Scientist: The target is type III pantothenate kinase from Piscirickettsiaceae, possibly one domain of it.
Target sequence: MLIFFELGNSQLKAATILKGNYQFLGSVRHDAILSGEFIESFNLNEQNPTAVYVSSVAPSQLNAALTEVIQQHFKLYPTFLATQPSCCGIECGYEKFDQFGVDRWMAILGACSGSNKPTFIVDAGTALTVDAVIDKKHIGGFIVPGLGLMRDSLLKNTALSEQSLVLQSVQDGLLAKDTAGGVMGGTLYMLGSYLNSLLVDLELETGRKFDCIGTGGDFLSLKPVLDKPYNYVEDLTLRGMKEVIESL
Starting nanobody, numbered sequentially from its first residue: QVQLQESGGGLVQAGGSLRLSCAASEHTSSFAAMGWFRQAPGKEREFVAAISRPLDVTYYADSVKGRFTISRDNAKRTQYLQMSSLKPEDTAVYYCAALSYFKQVNKPENYDYWGQGTQVTVSS
Structures and outcomes alike are computed, with a model judging how well each interface holds together, and nothing here is measured. The first variant carries one CDR2 substitution, L55Y. How does it compare with the starting design?

Colleague: It is more likely to bind, by the model, and the margin is plain. L55 rests against the target's S56, while Y55 makes only slight contact with S56 and V57. The clearer gain is next door: the binder's R53 now lies against the target's A82 and hydrogen-bonds to the backbone of T83. The benefit may therefore come through R53 more than through the tyrosine itself. L55Y is carried forward as the reference.

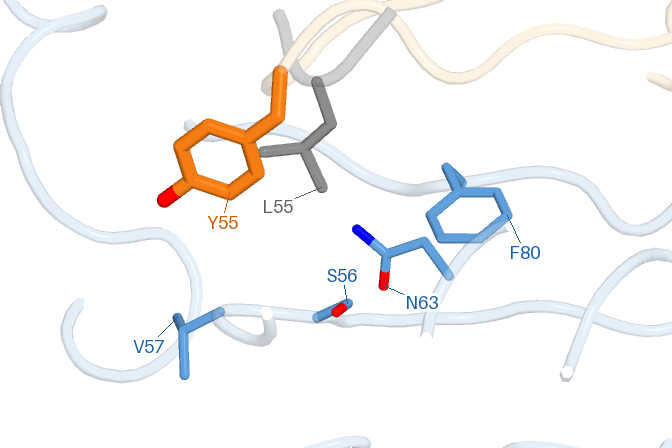
Close-up of L55Y, with the old side chain in gray, the new one in orange and the target's S56, V57, N63 and F80 in blue. Only one of the repeated predictions is pictured each time, with dashes for its possible hydrogen bonds; a bond that most other predictions lack is treated as absent in the text.

Scientist: Next is V57L, also in CDR2. What happens when that valine becomes leucine?

Colleague: This variant comes out far behind in the prediction, so the reference stays as it was. V57 sits against the target's F80. With L57 the model finds no placement it trusts, so there are no new contacts to read. Both side chains are hydrophobic, so leucine's extra size is the likelier problem.

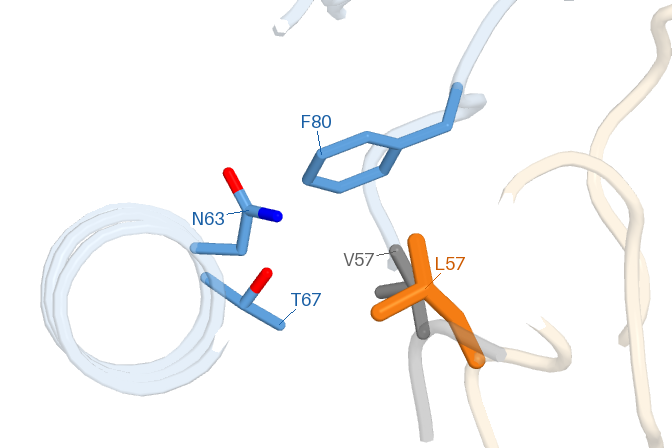
Close-up of V57L beside the target's N63, T67 and F80.

Scientist: Now CDR3. F102R swaps an aromatic side chain for a charged one. How does it fare?

Colleague: Predicted binding is far weaker, and the reference is kept. F102 covers the target's L81, A82, Q84 and V244, a mostly hydrophobic patch. R102 leaves the model without a dependable pose. A likely reason is that a positive charge is poorly matched to those nonpolar neighbors.

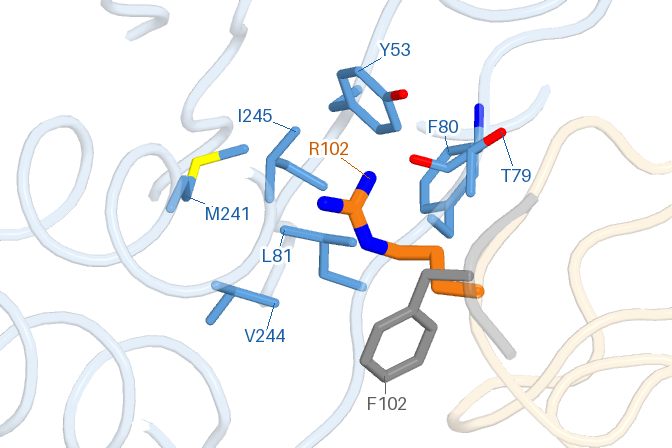
Close-up of F102R, laid onto the earlier design's pose, near the target's Y53, T79, F80, L81, M241, V244 and I245.

Scientist: The next variant makes four substitutions at once: P54G and Y59F in CDR2, F102Y and N106P in CDR3. What does the model say?

Colleague: It is far less likely to bind, by the model, and none of the four is carried forward. In the reference, P54 touches the target's A82, and F102 covers the patch around L81 and V244. Y59 lies against T67, Y77 and P78 and hydrogen-bonds to the backbone of P78, while N106 rests on Y77. The variant has no reliable pose, so all of those contacts are in doubt. Because the substitutions came together, the loss can't be pinned on any one of them.

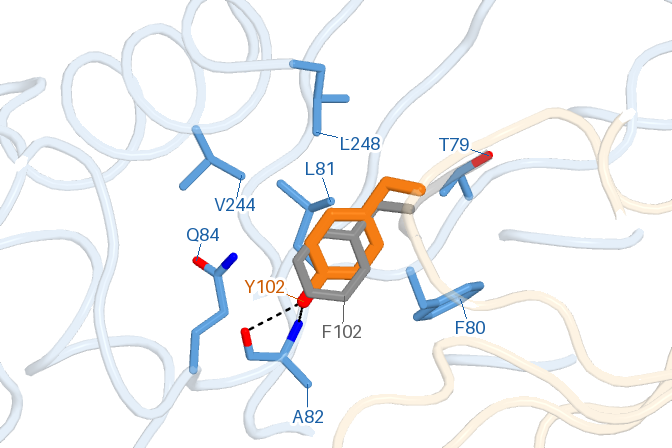
Close-up of F102Y from the four-substitution variant, with the target's T79, F80, L81, A82, Q84, V244 and L248.

Scientist: F102N returns to that position alone, with a side chain that is polar but uncharged. Does the model accept it?

Colleague: No, it comes out far behind in the prediction, and the reference keeps F102. Again the model can't settle the binder on the target. Asparagine is smaller than phenylalanine, polar and not aromatic, so it probably covers the L81, A82 and V244 patch poorly. Taken with F102R, this suggests that removing the charge isn't enough to replace the lost hydrophobic surface.

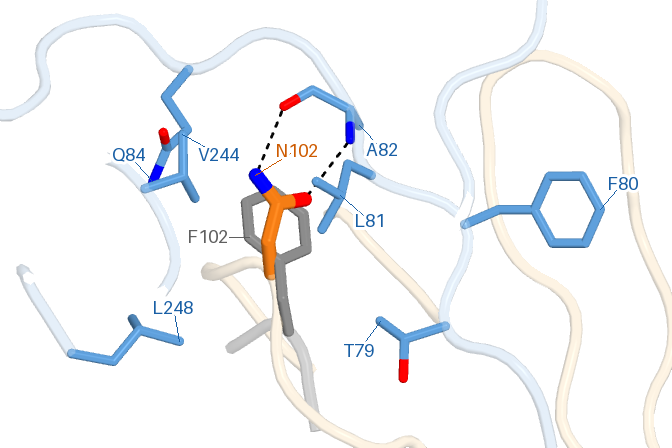
Close-up of F102N near the target's T79, F80, L81, A82, Q84, V244 and L248.

Scientist: Two positions along, Q104S exchanges one polar side chain for a shorter one. What is the outcome?

Colleague: Predicted binding is weaker, plainly so, though this variant does keep a readable pose. The reference doesn't change. The side chain of Q104 hydrogen-bonds to the backbone of the target's T50. S104 loses that bond and just grazes T79. Serine is probably too short to do glutamine's job here, even though it is polar too.

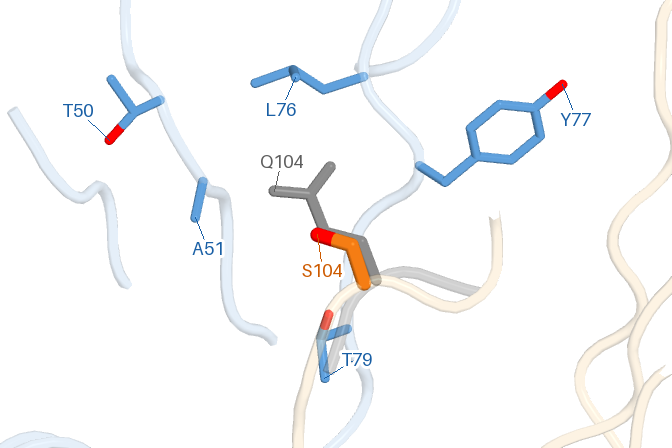
Close-up of Q104S with the target's T50, A51, L76, Y77 and T79.

Scientist: P54R goes back to CDR2 and puts a long, charged side chain where a proline was. How does it compare?

Colleague: It is far less likely to bind, by the model, so P54 stays. The proline sits against the target's A82, a small nonpolar residue. No trustworthy pose emerges with R54. Arginine's bulk and charge both fit badly with such a neighbor, and this variant can't say which matters more.

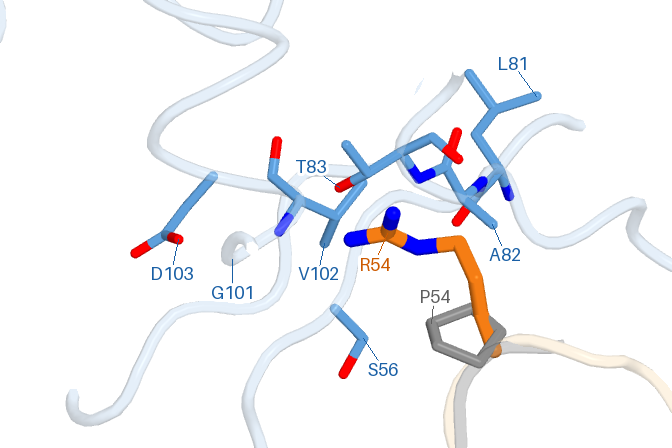
Close-up of P54R, laid onto the earlier design's pose, near the target's S56, L81, A82, T83, G101, V102 and D103.

Scientist: V105T is a quieter change in CDR3, since the two side chains are close in size. Where does it land?

Colleague: Far behind the reference in the prediction, so V105 is retained. That valine rests on the ring of the target's Y77, and with T105 the model loses confidence in the whole arrangement. As size hardly changes, the added polarity is the likelier cause, though so large a drop is more than this single contact would suggest.

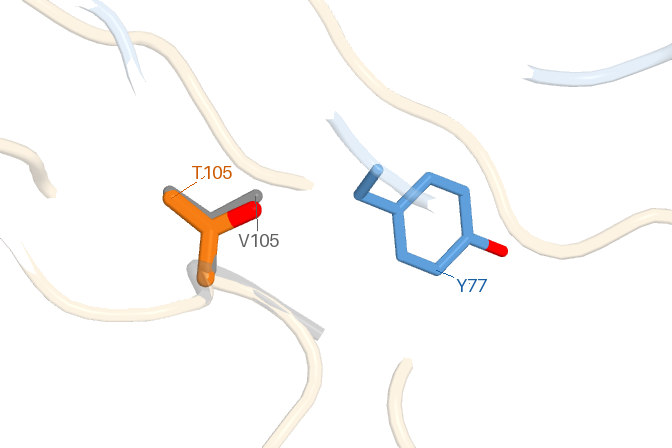
Close-up of V105T beside the target's Y77.

Scientist: Its neighbor gets N106D, again with little change in size but now with a negative charge. What does that do?

Colleague: Predicted binding is much weaker, and the substitution isn't kept. N106 also lies against the target's Y77, and D106 yields no pose worth reading. The new charge is the main difference between the two side chains, so it is the natural suspect.

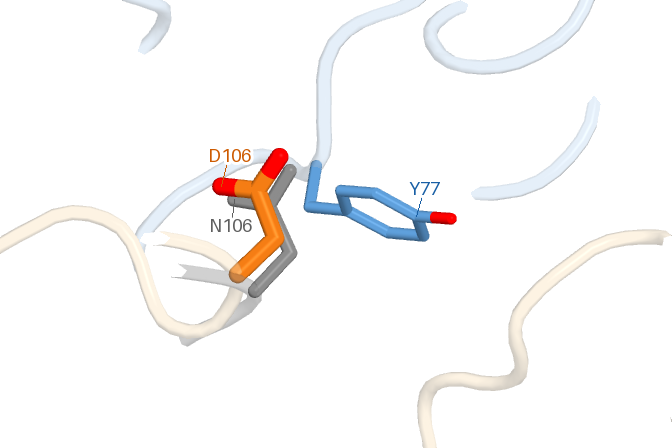
Close-up of N106D beside the target's Y77.

Scientist: S52A trims a small polar side chain in CDR2 to a smaller nonpolar one. What is its effect?

Colleague: By the model this variant is far less likely to bind, and the reference still has S52. The contacts don't explain it: S52 has only a marginal touch on the target's F80, so there is little to lose. The pose with A52 is unsettled, and the cause is best left open.

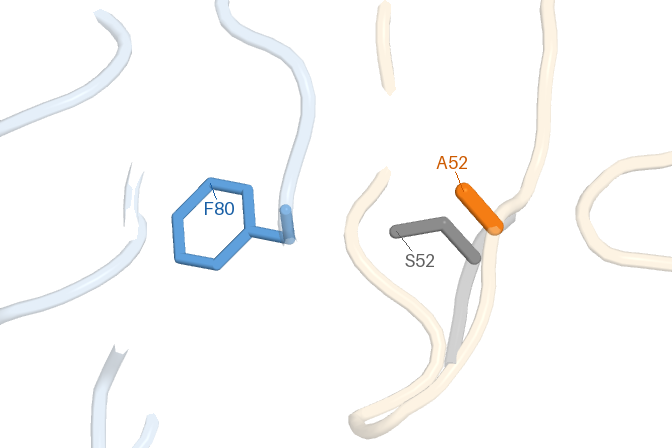
Close-up of S52A near the target's F80.

Scientist: K103P puts a proline into CDR3, between F102 and Q104. How does the prediction come out?

Colleague: The variant falls far behind, and K103 remains. What K103 contributes is a hydrogen bond from its backbone, not its side chain, to the target's T79. P103 leaves no confident placement. Proline restricts the backbone, which may upset that bond or the loop around it.

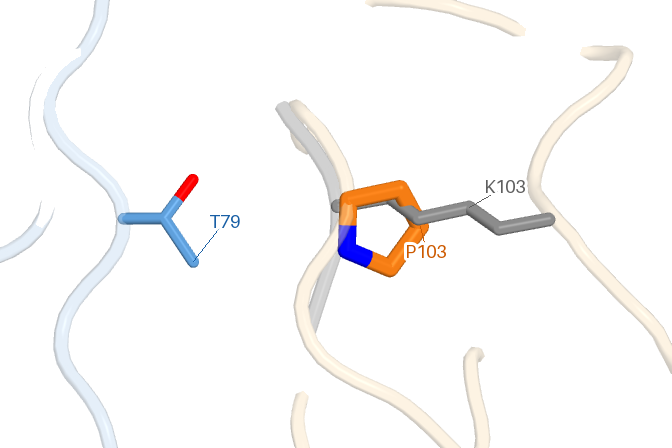
Close-up of K103P near the target's T79.

Scientist: Y59F now appears by itself. It removes one hydroxyl and keeps the ring. Which way does it go?

Colleague: It comes out ahead in the prediction, by a plain margin. F59 keeps its contacts with the target's T67, Y77 and P78 and adds F80. It gives up the side-chain bond to the backbone of P78, and the binder's K65 loses a hydrogen bond to Q71. The less polar ring may suit this largely hydrophobic spot well enough to outweigh both. The reference now carries L55Y and Y59F.

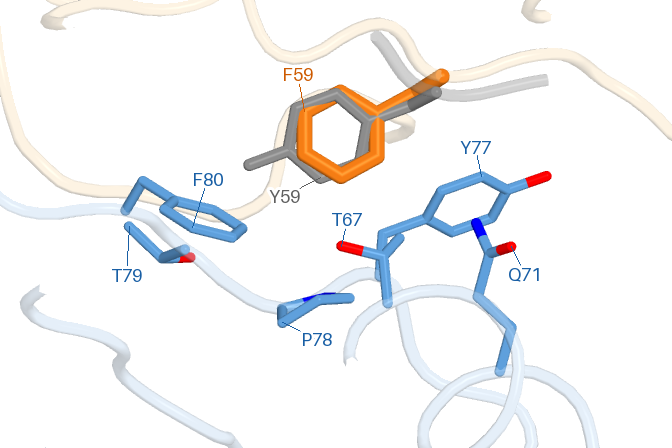
Close-up of Y59F with the target's T67, Q71, Y77, P78, T79 and F80.

Scientist: Another set of four follows: S29Y in CDR1, R53I and F59N in CDR2, and V105P in CDR3. What is the result?

Colleague: Predicted binding is far weaker, and the reference is unchanged. S29 only brushes the target's F97 and D98, but the other three do more. R53 holds A82 and the backbone of T83, F59 covers T67, Y77, P78 and F80, and V105 rests on Y77. No dependable pose survives. Losing the aromatic ring at 59 could well contribute, but the variant doesn't separate the four.

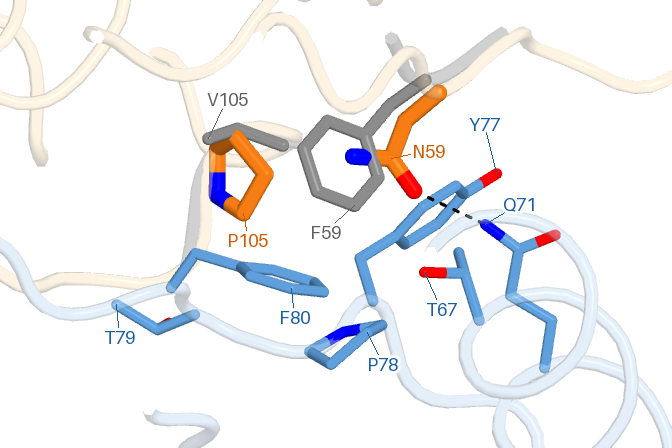
Close-up of F59N and V105P with the target's T67, Q71, Y77, P78, T79 and F80.

Scientist: This variant also has four substitutions: A32N in CDR1, Y55G and F59Y in CDR2, and K107V in CDR3. Two of them revisit positions already changed. How does it do?

Colleague: It is more likely to bind, by the model, again by a plain margin, and all four are carried forward. G55 hydrogen-bonds through its backbone to the target's N63. Y59 regains its bond to the backbone of P78 but gives up F80. R53 loses its contacts, while P54 reaches F80 and L81, and V57 reaches N63. Perhaps the small glycine lets CDR2 sit closer, but no single substitution can claim the gain. Neither 32 nor 107 has a steady target contact before or after.

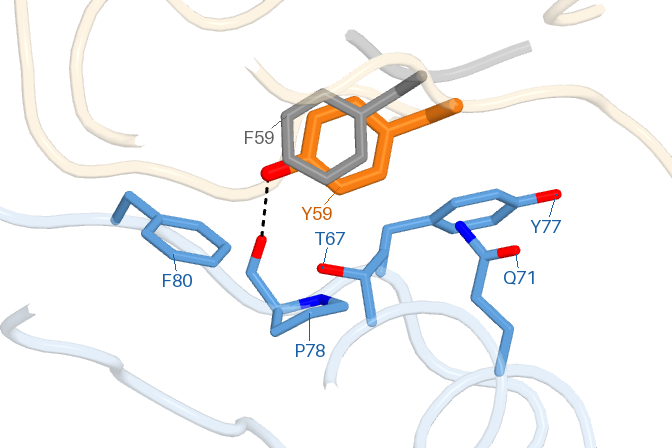
Close-up of F59Y with the target's T67, Q71, Y77, P78 and F80.

Scientist: Which design stands as the overall best, and how does it differ from the start?

Colleague: That last variant does. It differs by A32N, L55G and K107V, since position 59 is tyrosine again, and its predicted binding is far stronger than the starting design's.
Final nanobody: QVQLQESGGGLVQAGGSLRLSCAASEHTSSFNAMGWFRQAPGKEREFVAAISRPGDVTYYADSVKGRFTISRDNAKRTQYLQMSSLKPEDTAVYYCAALSYFKQVNVPENYDYWGQGTQVTVSS

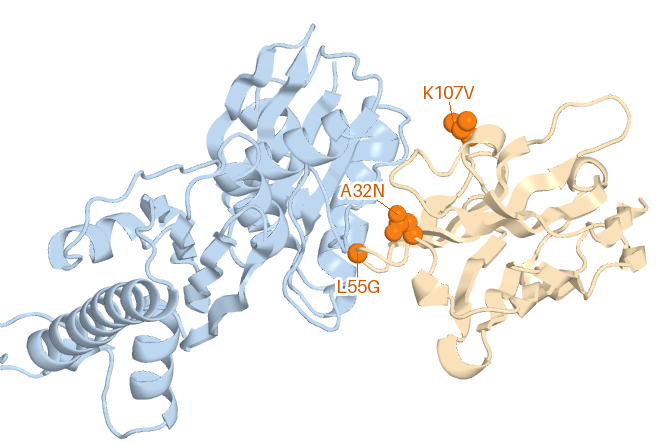
The whole final complex, with the target in pale blue, the binder in pale orange and the side chains that differ from the start as orange spheres.

Scientist: So what does this target want from a binder?

Colleague: The predictions favor a hydrophobic core with a few well-placed polar contacts. At 102, phenylalanine covers L81, A82, Q84 and V244. Arginine and asparagine both fail there, and tyrosine was tried only in company. V105 and N106 share Y77, where an added hydroxyl at 105 or a negative charge at 106 is best avoided. Q104 needs its length to reach the backbone of T50, and 103 should not be proline.

In CDR2, P54 and V57 line the surface around F80, and neither arginine at 54 nor leucine at 57 is tolerated. Position 59 favors an aromatic ring: phenylalanine wins in one setting, and tyrosine returns within a winning set. At 55, tyrosine beats leucine and glycine then appears in a better combination, so a small residue looks promising but isn't proven alone. S52 is worth keeping, for reasons the contacts don't show. K65, which pairs with the oppositely charged E68, was never varied, so its importance is only an expectation.